An antibody Fv against gamma-thionin from Artemisia annua

Our starting design is an antibody Fv that grips gamma-thionin from Artemisia annua across a helix and the neighboring loops. All the structures and outcomes here are computed rather than measured, so any effect on binding is a prediction that may be mistaken.

The target: MEKNTKANAYLYVLLFLSFIHIQSDMISATKETQNICTRLTKSWSGPCEDSSLCAKLCHDHEGALGGACHPQEYGNSCFCNYYC

The starting Fv: VH: QVQLVQSGAEVKKPGSSVKVSCKASGGNFRRSAISWVRQAPGQGLEWMGGIIIFNGITNYAQKFQGRVTITADESTSTAYMELSSLRSEDTAVYYCARDLRGAPLGFDIWGQGTMVTVSS VL: DIQMTQSPSTLSASVGDRVTITCRASRDISDWLAWYQQKPGKAPKLLIYLASKLQSGVPSRFSGSGSGTEFTLTISSLQPDDFATYYCQQLKYPTGYTFGGGTKVEIK

Folding the sequences together gives this model.
């Protein structure tokens, strides 16, 4: 009776520790996700006043994740985001 | 007010070259893309190529690859199109055009056109 | 290069008619399509961008629809000023921002 209770307790502790270890490995893997790079679009040059249009351009013309308008010296420009 | 003003009409002999200029006024020339479109008499519009000014990237239609060169001079806000090895079928009106918006949506600004006649 | 096929090449119509012009792309261009009107001796005028969006200053009788490979320009009630040649243009693939062959709209 007492041995079965201790054996079950050790089994639950081992299962719990292995679950925590799996969760930690998954968290570590997600923290090693790829970098997101941001670069000026190569597909067009002109004022960027609509970030939705910029994101569309980046996605459709460059295969990027998306994009947004960001300030530059002479006004806003379209920047694309992609894995690097 | 954005305007594109092109060089005057030209008469050329077969086998020669022509260079048409397109001067931009107003807006930011570096932040634009210039395309060249031609139209033979009684015919449709034909996109020849274009240049993205700030990085100098050019694209040419396959039909003109090897005969067309598109350049720009930021100091004068002028784009150029040079077509070599001229033939009679190159007789056309040549337009420069640009889109000042943040994507290639269509050409809402056009030059007046330059007639190039190729004849012996 | 992308092939852009317009139909019909010529269309006869009367004032007040509903006019429909079609454009087919040889590849999926999403909605990266523009429509132009051109009158003799003049540069083209942009009418529609992104397949369906009306350019500023263009009358509301003009409309565009379609996505992918099939596109339509519609004039709901043809006016005397609308007798012209119409062109579509694809703007997705910069190796050839190709125009369609044009549709001449003539008075019947």
């Amino acid at each position: 009776m007492e041995k079965n209770t201790k054996a079950n307790a050790y089994l639950y502790v081992l299962l719990f520790l292995s679950f925590i270890h799996i969760q930690s490995d998954m968290i570590s893997a997600t923290k090693e996700t790829q970098n997101i790079c941001t670069r000026l679009t190569k597909s067009w040059s002109g004022p960027c006043e609509d970030s939705s249009l910029c994101a569309k351009l980046c996605h459709d013309h460059e295969g990027a994740l998306g994009g947004a308008c960001h300030p530059q010296e002479y006004g806003n420009s379209c920047f694309c985001n992609y894995y690097c | 007010q954005v305007q594109l003003v092109q060089s005057g009409a030209e008469v050329k002999k077969p086998g020669s070259s022509v260079k048409v200029s397109c001067k931009a006024s107003g807006g930011n020339f570096r932040r634009s893309a210039i395309s060249w479109v031609r139209q033979a008499p009684g015919q449709g519009l034909e996109w020849m190529g274009g240049i993205i000014i700030f990085n100098g990237i050019t694209n040419y239609a396959q039909k003109f690859q090897g005969r067309v060169t598109i350049t720009a001079d930021e100091s004068t806000s002028t784009a150029y199109m040079e077509l070599s090895s001229l033939r009679s079928e190159d007789t056309a009106v040549y337009y420069c055009a640009r889109d000042l918006r943040g994507a290639p949506l269509g050409f809402d600004i056009w030059g007046q056109g330059t007639m190039v006649t190729v004849s012996s | 290069d992308i092939q852009m096929t317009q139909s019909p090449s010529t269309l006869s119509a009367s004032v007040g008619d509903r006019v429909t012009i079609t454009c087919r792309a040889s590849r999926d261009i999403s909605d990266w399509l523009a429509w132009y009107q051109q009158k003799p001796g003049k540069a083209p005028k942009l009418l529609i961008y992104l397949a369906s969006k009306l350019q500023s200053g263009v009358p509301s009788r003009f409309s565009g629809s379609g996505s992918g490979t099939e596109f339509t320009l519609t004039i709901s009630s043809l006016q005397p000023d609308d007798f012209a040649t119409y062109y579509c243009q694809q703007l997705k693939y910069p190796t050839g921002y190709t125009f369609g062959g044009g549709t001449k709209v003539e008075i019947k």

Numbering runs sequentially along each chain. Residues marked HC or LC belong to the antibody's heavy or light chain, as do all substitutions; other residues are the target's.

The first two heavy-chain CDRs lie against the stretch from Leu40 to Pro47, with HC Arg31 also reaching Tyr74, Asn76 and Ser77. CDR-H3 bridges Trp44 and the helix carrying Leu53 and Leu57. The light chain meets that helix at Lys56, Leu57, Asp60 and His61. Each step is compared with the incumbent, the best design so far.

We begin in CDR-H3 with HC A103H, where the alanine rests against Leu53. Predicted binding is essentially unchanged. The histidine still touches Leu53, while HC Gly102 loses its backbone hydrogen bond to Pro47 and HC Pro104 leaves His61. The ring seems to fit without adding anything useful, and the starting design stays.

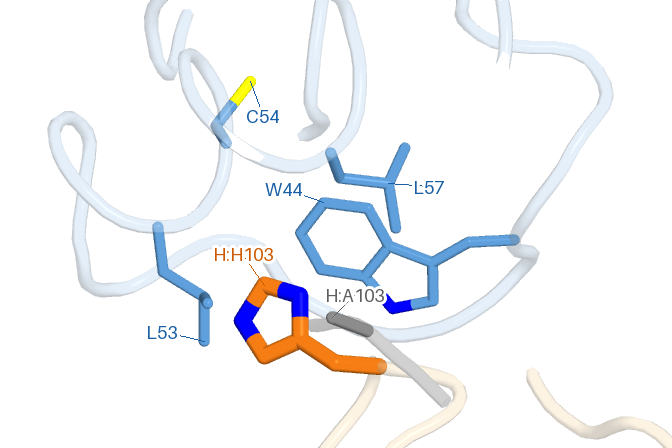
HC A103H with target Trp44, Leu53 and Leu57; in the close-ups the old side chain is gray, the new one orange and the target blue. Each close-up shows one of several predicted models, with close polar atoms joined by dashes; some don't hold up in repeat predictions, and the text doesn't count them.

Next is LC K92D, in CDR-L3, at a lysine whose backbone hydrogen-bonds to His61. It ranks far worse. No reliable bound arrangement emerges, so there are no new contacts to read. One plausible cause is repulsion between the new carboxylate and nearby Asp60.

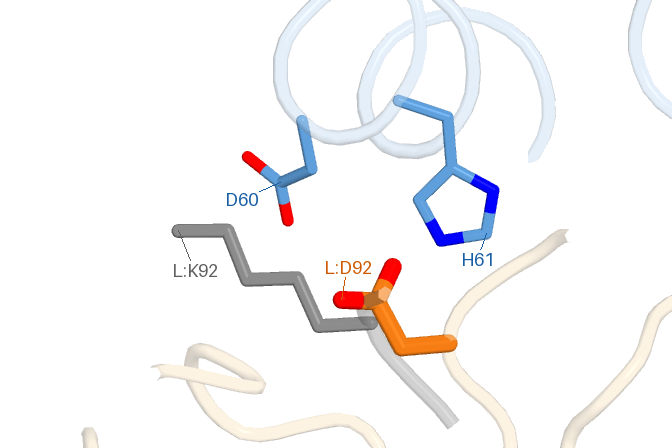
LC K92D with target Asp60 and His61.

HC R31L replaces a CDR-H1 arginine that hydrogen-bonds to Gly46, Asn76 and Ser77 and leans on Pro47 and Tyr74. The substitution is predicted to be tolerated, though it is not kept. Leucine gives up those bonds and settles against Gly46 and Gly75, while HC Asn28 and HC Arg30 engage Tyr74. These new contacts may make up the difference.

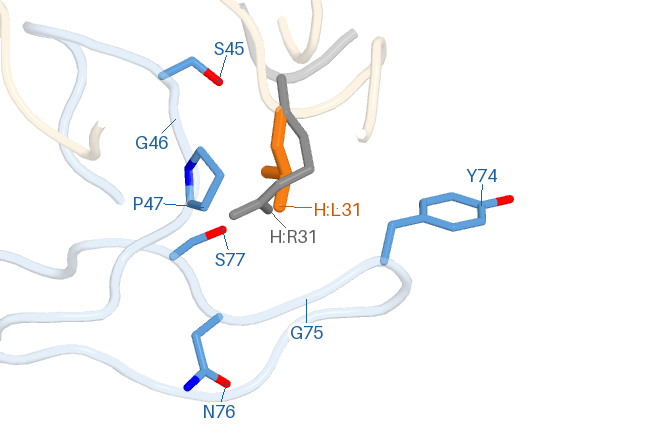
HC R31L with target Gly46, Pro47, Tyr74, Gly75, Asn76 and Ser77.

LC K92R returns to the lysine whose backbone holds His61. This design ranks level with the incumbent. Arginine retains that bond and reaches the backbone of Asp60, and LC Ser30 bonds to Lys56. Set beside the aspartate result, this suggests that either positive side chain suits the spot, with no reward for the extra bonds.

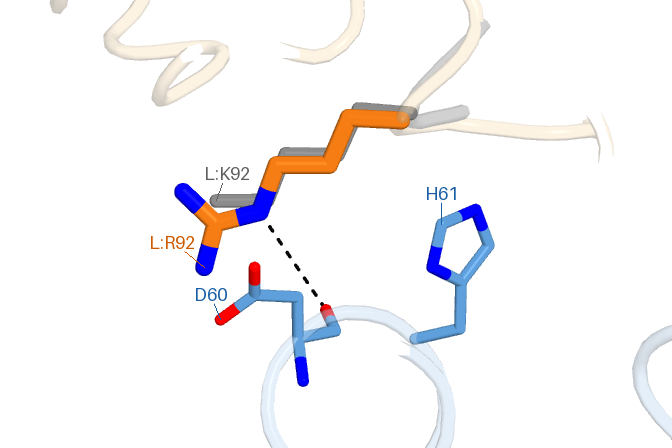
LC K92R with target Asp60 and His61.

HC G102R adds a side chain where CDR-H3 makes its backbone-to-backbone bond with Pro47. The result is a predicted loss. Arginine lies against Gly46 and Pro47, but the bond is gone and HC Asp99 no longer touches Trp44. Glycine probably allows a close backbone approach that a side chain disturbs.

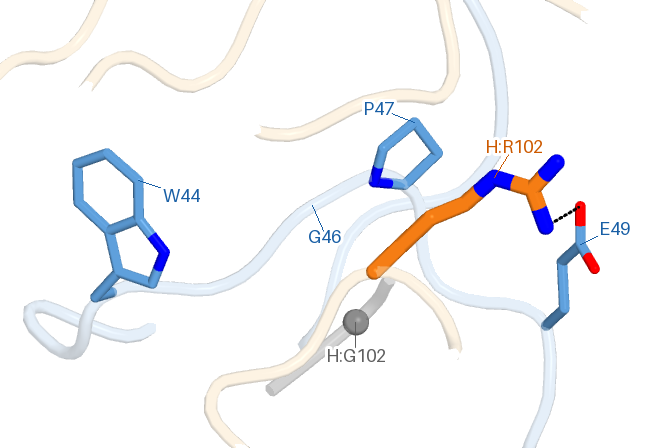
HC G102R with target Trp44, Gly46, Pro47 and Glu49.

With HC A103W, the alanine beside Leu53 becomes the largest residue available. The ranking hardly moves. Tryptophan spreads over Trp44, Cys48, Leu53, Cys54, Leu57 and Cys78 and bonds to the Pro47 backbone, while HC Arg31 gains a bond to Ser45. However, HC Gly102 loses Pro47 and HC Asp99 loses Trp44. The added burial may be offset by disturbance of the loop, and alanine stays.

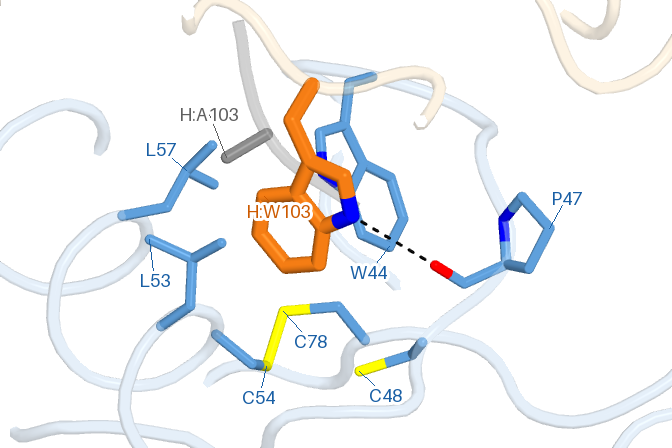
HC A103W with target Trp44, Pro47, Cys48, Leu53, Cys54, Leu57 and Cys78.

HC R30K alters a CDR-H1 arginine that only grazes Ser45. Predicted binding stays about the same. Lysine is just as peripheral, although HC Phe54 slips off Ser45. A conservative swap at the rim presumably has little to gain or lose.

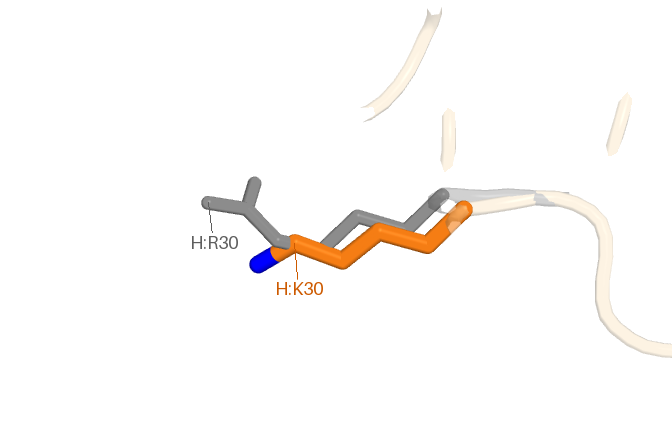
HC R30K, with no target residue close enough to be drawn.

HC R101G removes a CDR-H3 side chain from a residue that holds Trp44 through its backbone. This ranks better and becomes the incumbent. Glycine keeps the bond, and the surroundings shift. HC Gly102 trades Pro47 for Ser45, HC Arg31 also bonds to Ser45, and HC Asn55 reaches the Lys42 backbone. HC Ala33 and HC Asp99 leave Trp44, which HC Ala103 now touches. The arginine side chain had no evident partner, and glycine's flexibility may let the loop settle more comfortably.

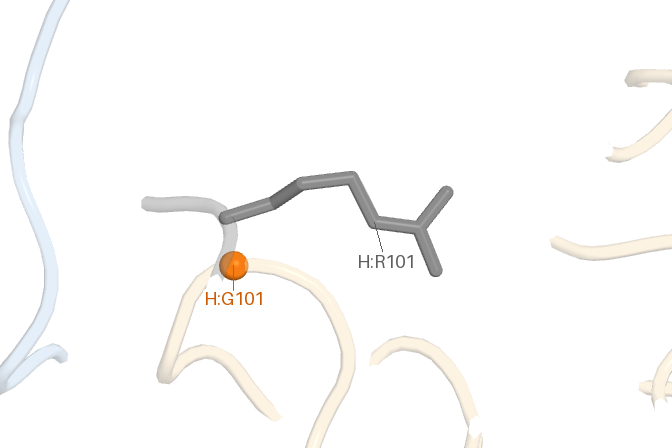
HC R101G, with no target residue near enough to be shown.

On this new background, HC N55H changes the CDR-H2 asparagine bonded to the Lys42 backbone. It brings no clear predicted gain or loss. Histidine bonds to the Thr41 backbone instead and touches Leu40 and Lys42, while HC Arg31 and HC Ile52 pack against Ser45. It looks like an even trade, and asparagine remains.

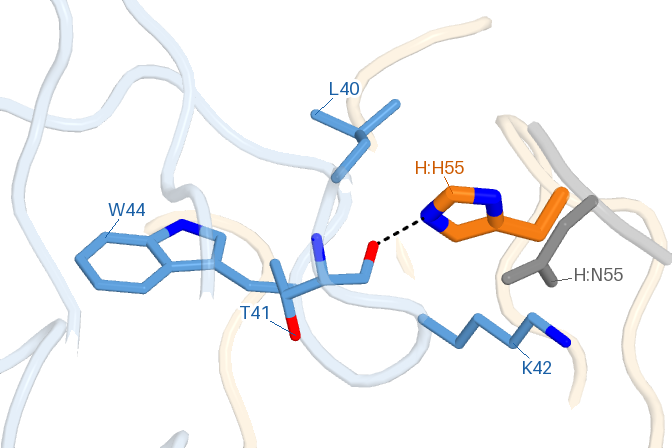
HC N55H with target Leu40, Thr41 and Lys42.

HC A103Y revisits the alanine, now resting on Trp44. Predicted binding is reduced. Tyrosine touches Trp44, Leu53 and Leu57, but HC Gly101 loses its backbone bond to Trp44. Histidine and tryptophan also cost a neighboring backbone bond, though they broke even in the earlier background. Rings here seem to buy contact at the loop's expense, and the balance may depend on both the ring and the background.

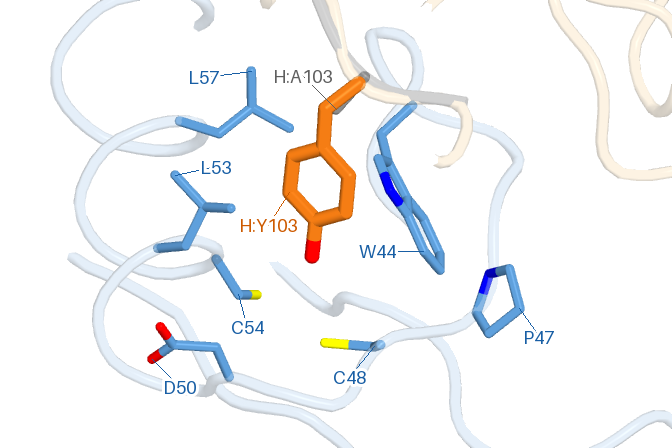
HC A103Y with target Trp44, Pro47, Leu53 and Leu57.

HC G102S puts a small side chain on the glycine whose backbone now bonds to Ser45. It ranks below the incumbent. The serine backbone bonds to Trp44 instead, and HC Arg31 loses its bonds to Ser45 and Tyr74. New packing by HC Ile52, HC Asp99 and HC Ala103 apparently cannot compensate. Since arginine also fared badly, the position probably needs glycine's compactness or backbone freedom.

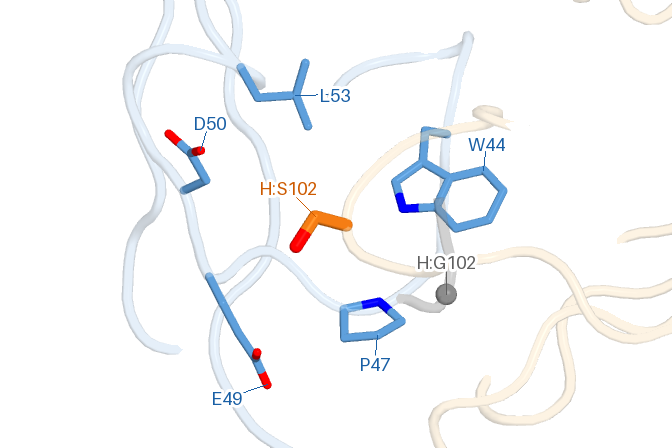
HC G102S, with the old binder laid onto the new pose, beside target Trp44, Pro47 and Leu53.

HC R31K keeps the charge of an arginine that by now bonds to Ser45, Gly46, Tyr74, Asn76 and Ser77. The substitution is predicted to be damaging. Lysine finds no lasting contact with the target, so charge alone appears insufficient. Arginine's guanidinium can bridge several acceptors, and leucine, in the earlier background, offered packing instead; lysine seems to manage neither.

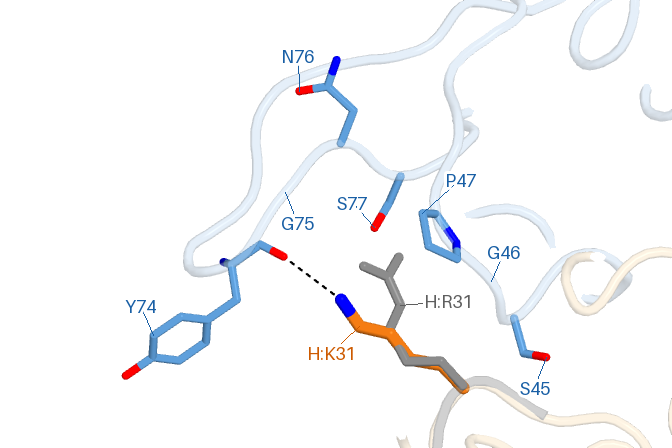
HC R31K with target Ser45, Gly46, Tyr74, Asn76 and Ser77.

HC P104T replaces the CDR-H3 proline nestled against Leu57 and His61. Here we see a large predicted loss. Threonine only brushes those residues, and HC Arg31, HC Asn55 and HC Gly102 all lose hydrogen bonds, although HC Arg30 picks up Tyr74. Proline likely supplies both a nonpolar surface and a backbone restraint that positions the loop.

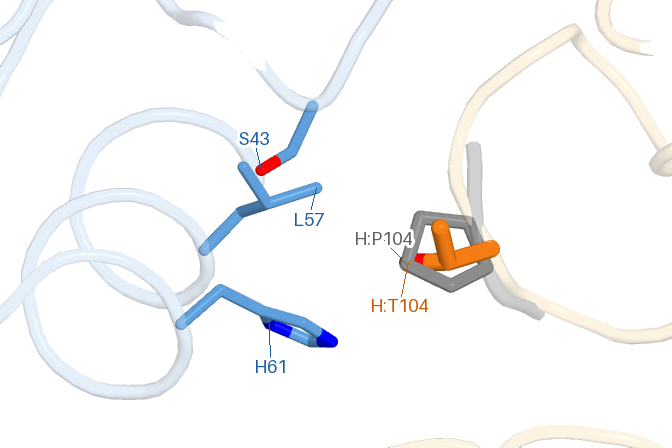
HC P104T with target Ser43, Leu57 and His61.

LC W32L changes the CDR-L1 tryptophan that covers Lys56, Leu57, Asp60 and His61 and hydrogen-bonds to Asp60. The design ranks worse. Leucine touches only Asp60. HC Leu105 takes over Leu57 from HC Pro104, and LC Lys92 lets go of His61. LC Ser30 bonds to Asp60, but LC Asp31 comes close to that same negative charge. Leucine presumably cannot replace the indole's broad face and hydrogen-bond donor.

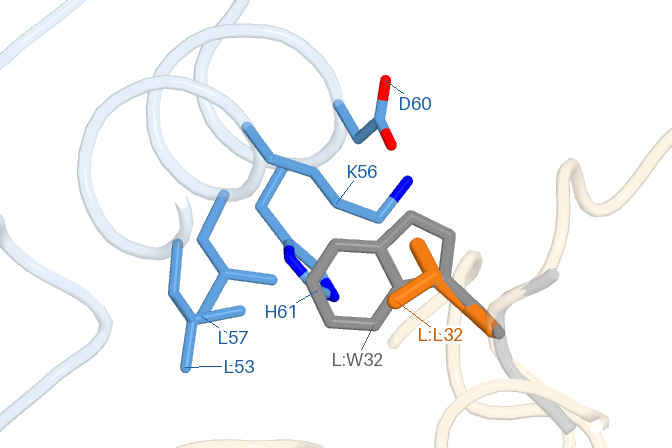
LC W32L with target Lys56, Leu57, Asp60 and His61.

HC F54I swaps the CDR-H2 phenylalanine lying against Leu40, Trp44 and Ser45. It is predicted to be tolerated, without displacing the incumbent. Isoleucine touches Ser45 and Tyr74, and HC Ile52 also meets Ser45. A nonpolar side chain seems adequate here, aromatic or not.

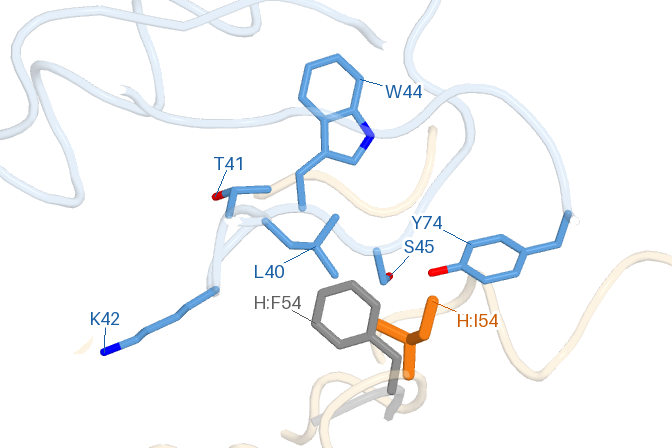
HC F54I with target Leu40, Trp44, Ser45 and Tyr74.

HC I52K puts a charge on a CDR-H2 position where isoleucine touches Ser43. Predicted binding is improved, and this design, which retains HC R101G, is the new incumbent. Lysine lies along both Lys42 and Ser43, while the HC Arg31 backbone gives up a bond to Ser45. No salt bridge appears, and the contacts do not really explain the gain. A long, flexible side chain with a water-friendly tip may simply suit this polar loop.

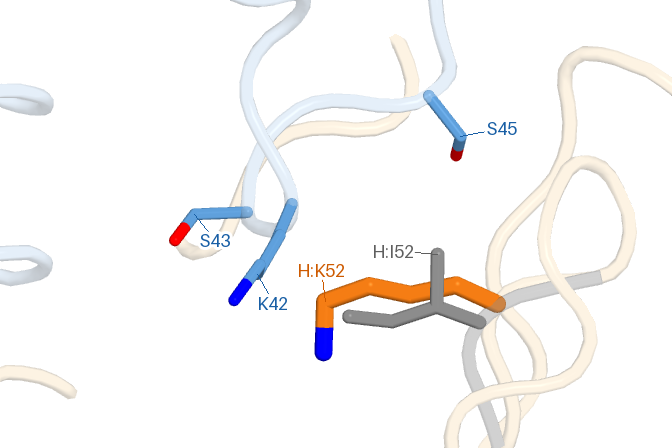
HC I52K with target Lys42, Ser43 and Ser45.

HC L105G strips the side chain from the CDR-H3 leucine that meets Leu53. Predicted binding is sharply reduced. Glycine makes no persistent contact, and the other contacts hold. That points to the leucine pair as an important hydrophobic contact, though a looser loop could also contribute.

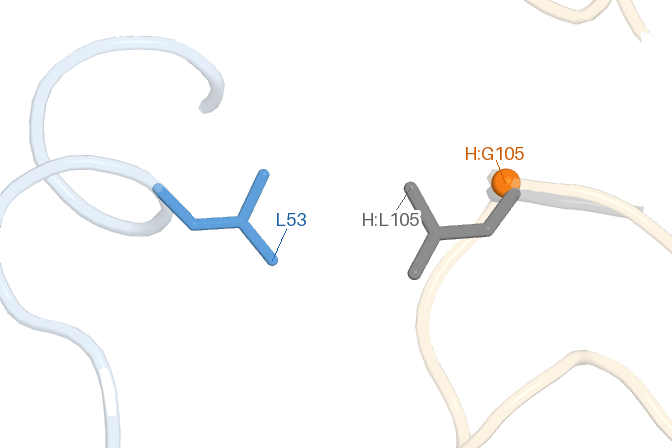
HC L105G with target Leu53.

LC Y97W enlarges a CDR-L3 tyrosine that just skims His61. The two designs rank about equally. Tryptophan has no stable contact with the target, suggesting that this position contributes little directly, and tyrosine stays.

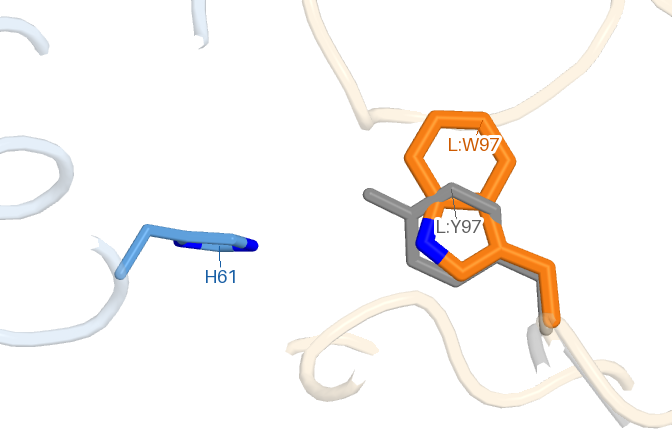
LC Y97W with target His61.

The best design overall therefore carries HC R101G/I52K. It ranks far better than the start, and its interface is predicted with moderate confidence.

Its sequence: VH: QVQLVQSGAEVKKPGSSVKVSCKASGGNFRRSAISWVRQAPGQGLEWMGGIKIFNGITNYAQKFQGRVTITADESTSTAYMELSSLRSEDTAVYYCARDLGGAPLGFDIWGQGTMVTVSS VL: DIQMTQSPSTLSASVGDRVTITCRASRDISDWLAWYQQKPGKAPKLLIYLASKLQSGVPSRFSGSGSGTEFTLTISSLQPDDFATYYCQQLKYPTGYTFGGGTKVEIK

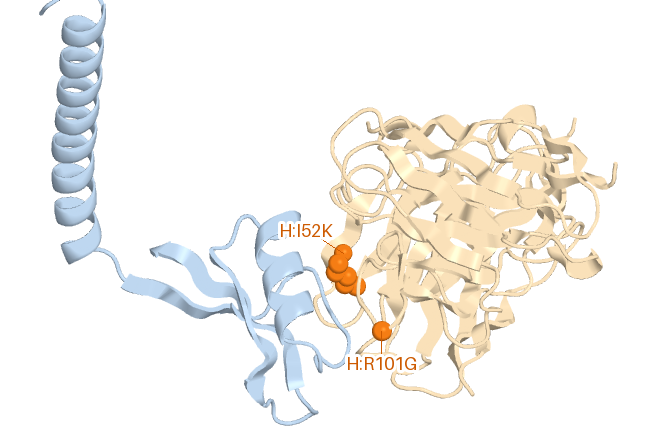
The final complex, with the target pale blue, the binder pale orange and the side chains that differ from the start as orange spheres.

So what does this target want? Along its helix, the predictions favor shaped nonpolar surfaces: HC Leu105 against Leu53, HC Pro104 against Leu57 and His61, and LC Trp32 spanning Lys56 to His61 while bonding to Asp60. LC Asp31 pairs with Lys56, though it was never varied, and LC 92 does well with lysine or arginine.

Along the loop at Trp44 and Ser45, they favor backbone hydrogen bonds from a compact CDR-H3, with glycines at HC 101 and 102; alanine suffices at HC 103. HC Arg31 ties that loop to the Tyr74 to Ser77 segment, although leucine was tolerated in the starting background. Lysine is preferred to isoleucine at HC 52, and either nonpolar residue tried serves at HC 54.

The predictions argue against aspartate at LC 92, lysine at HC 31, a side chain at HC 102, tyrosine at HC 103, and giving up the proline, leucine or tryptophan that hold the helix. Extra contacts alone bring no dependable predicted gain, especially when they cost the backbone its hold on the target.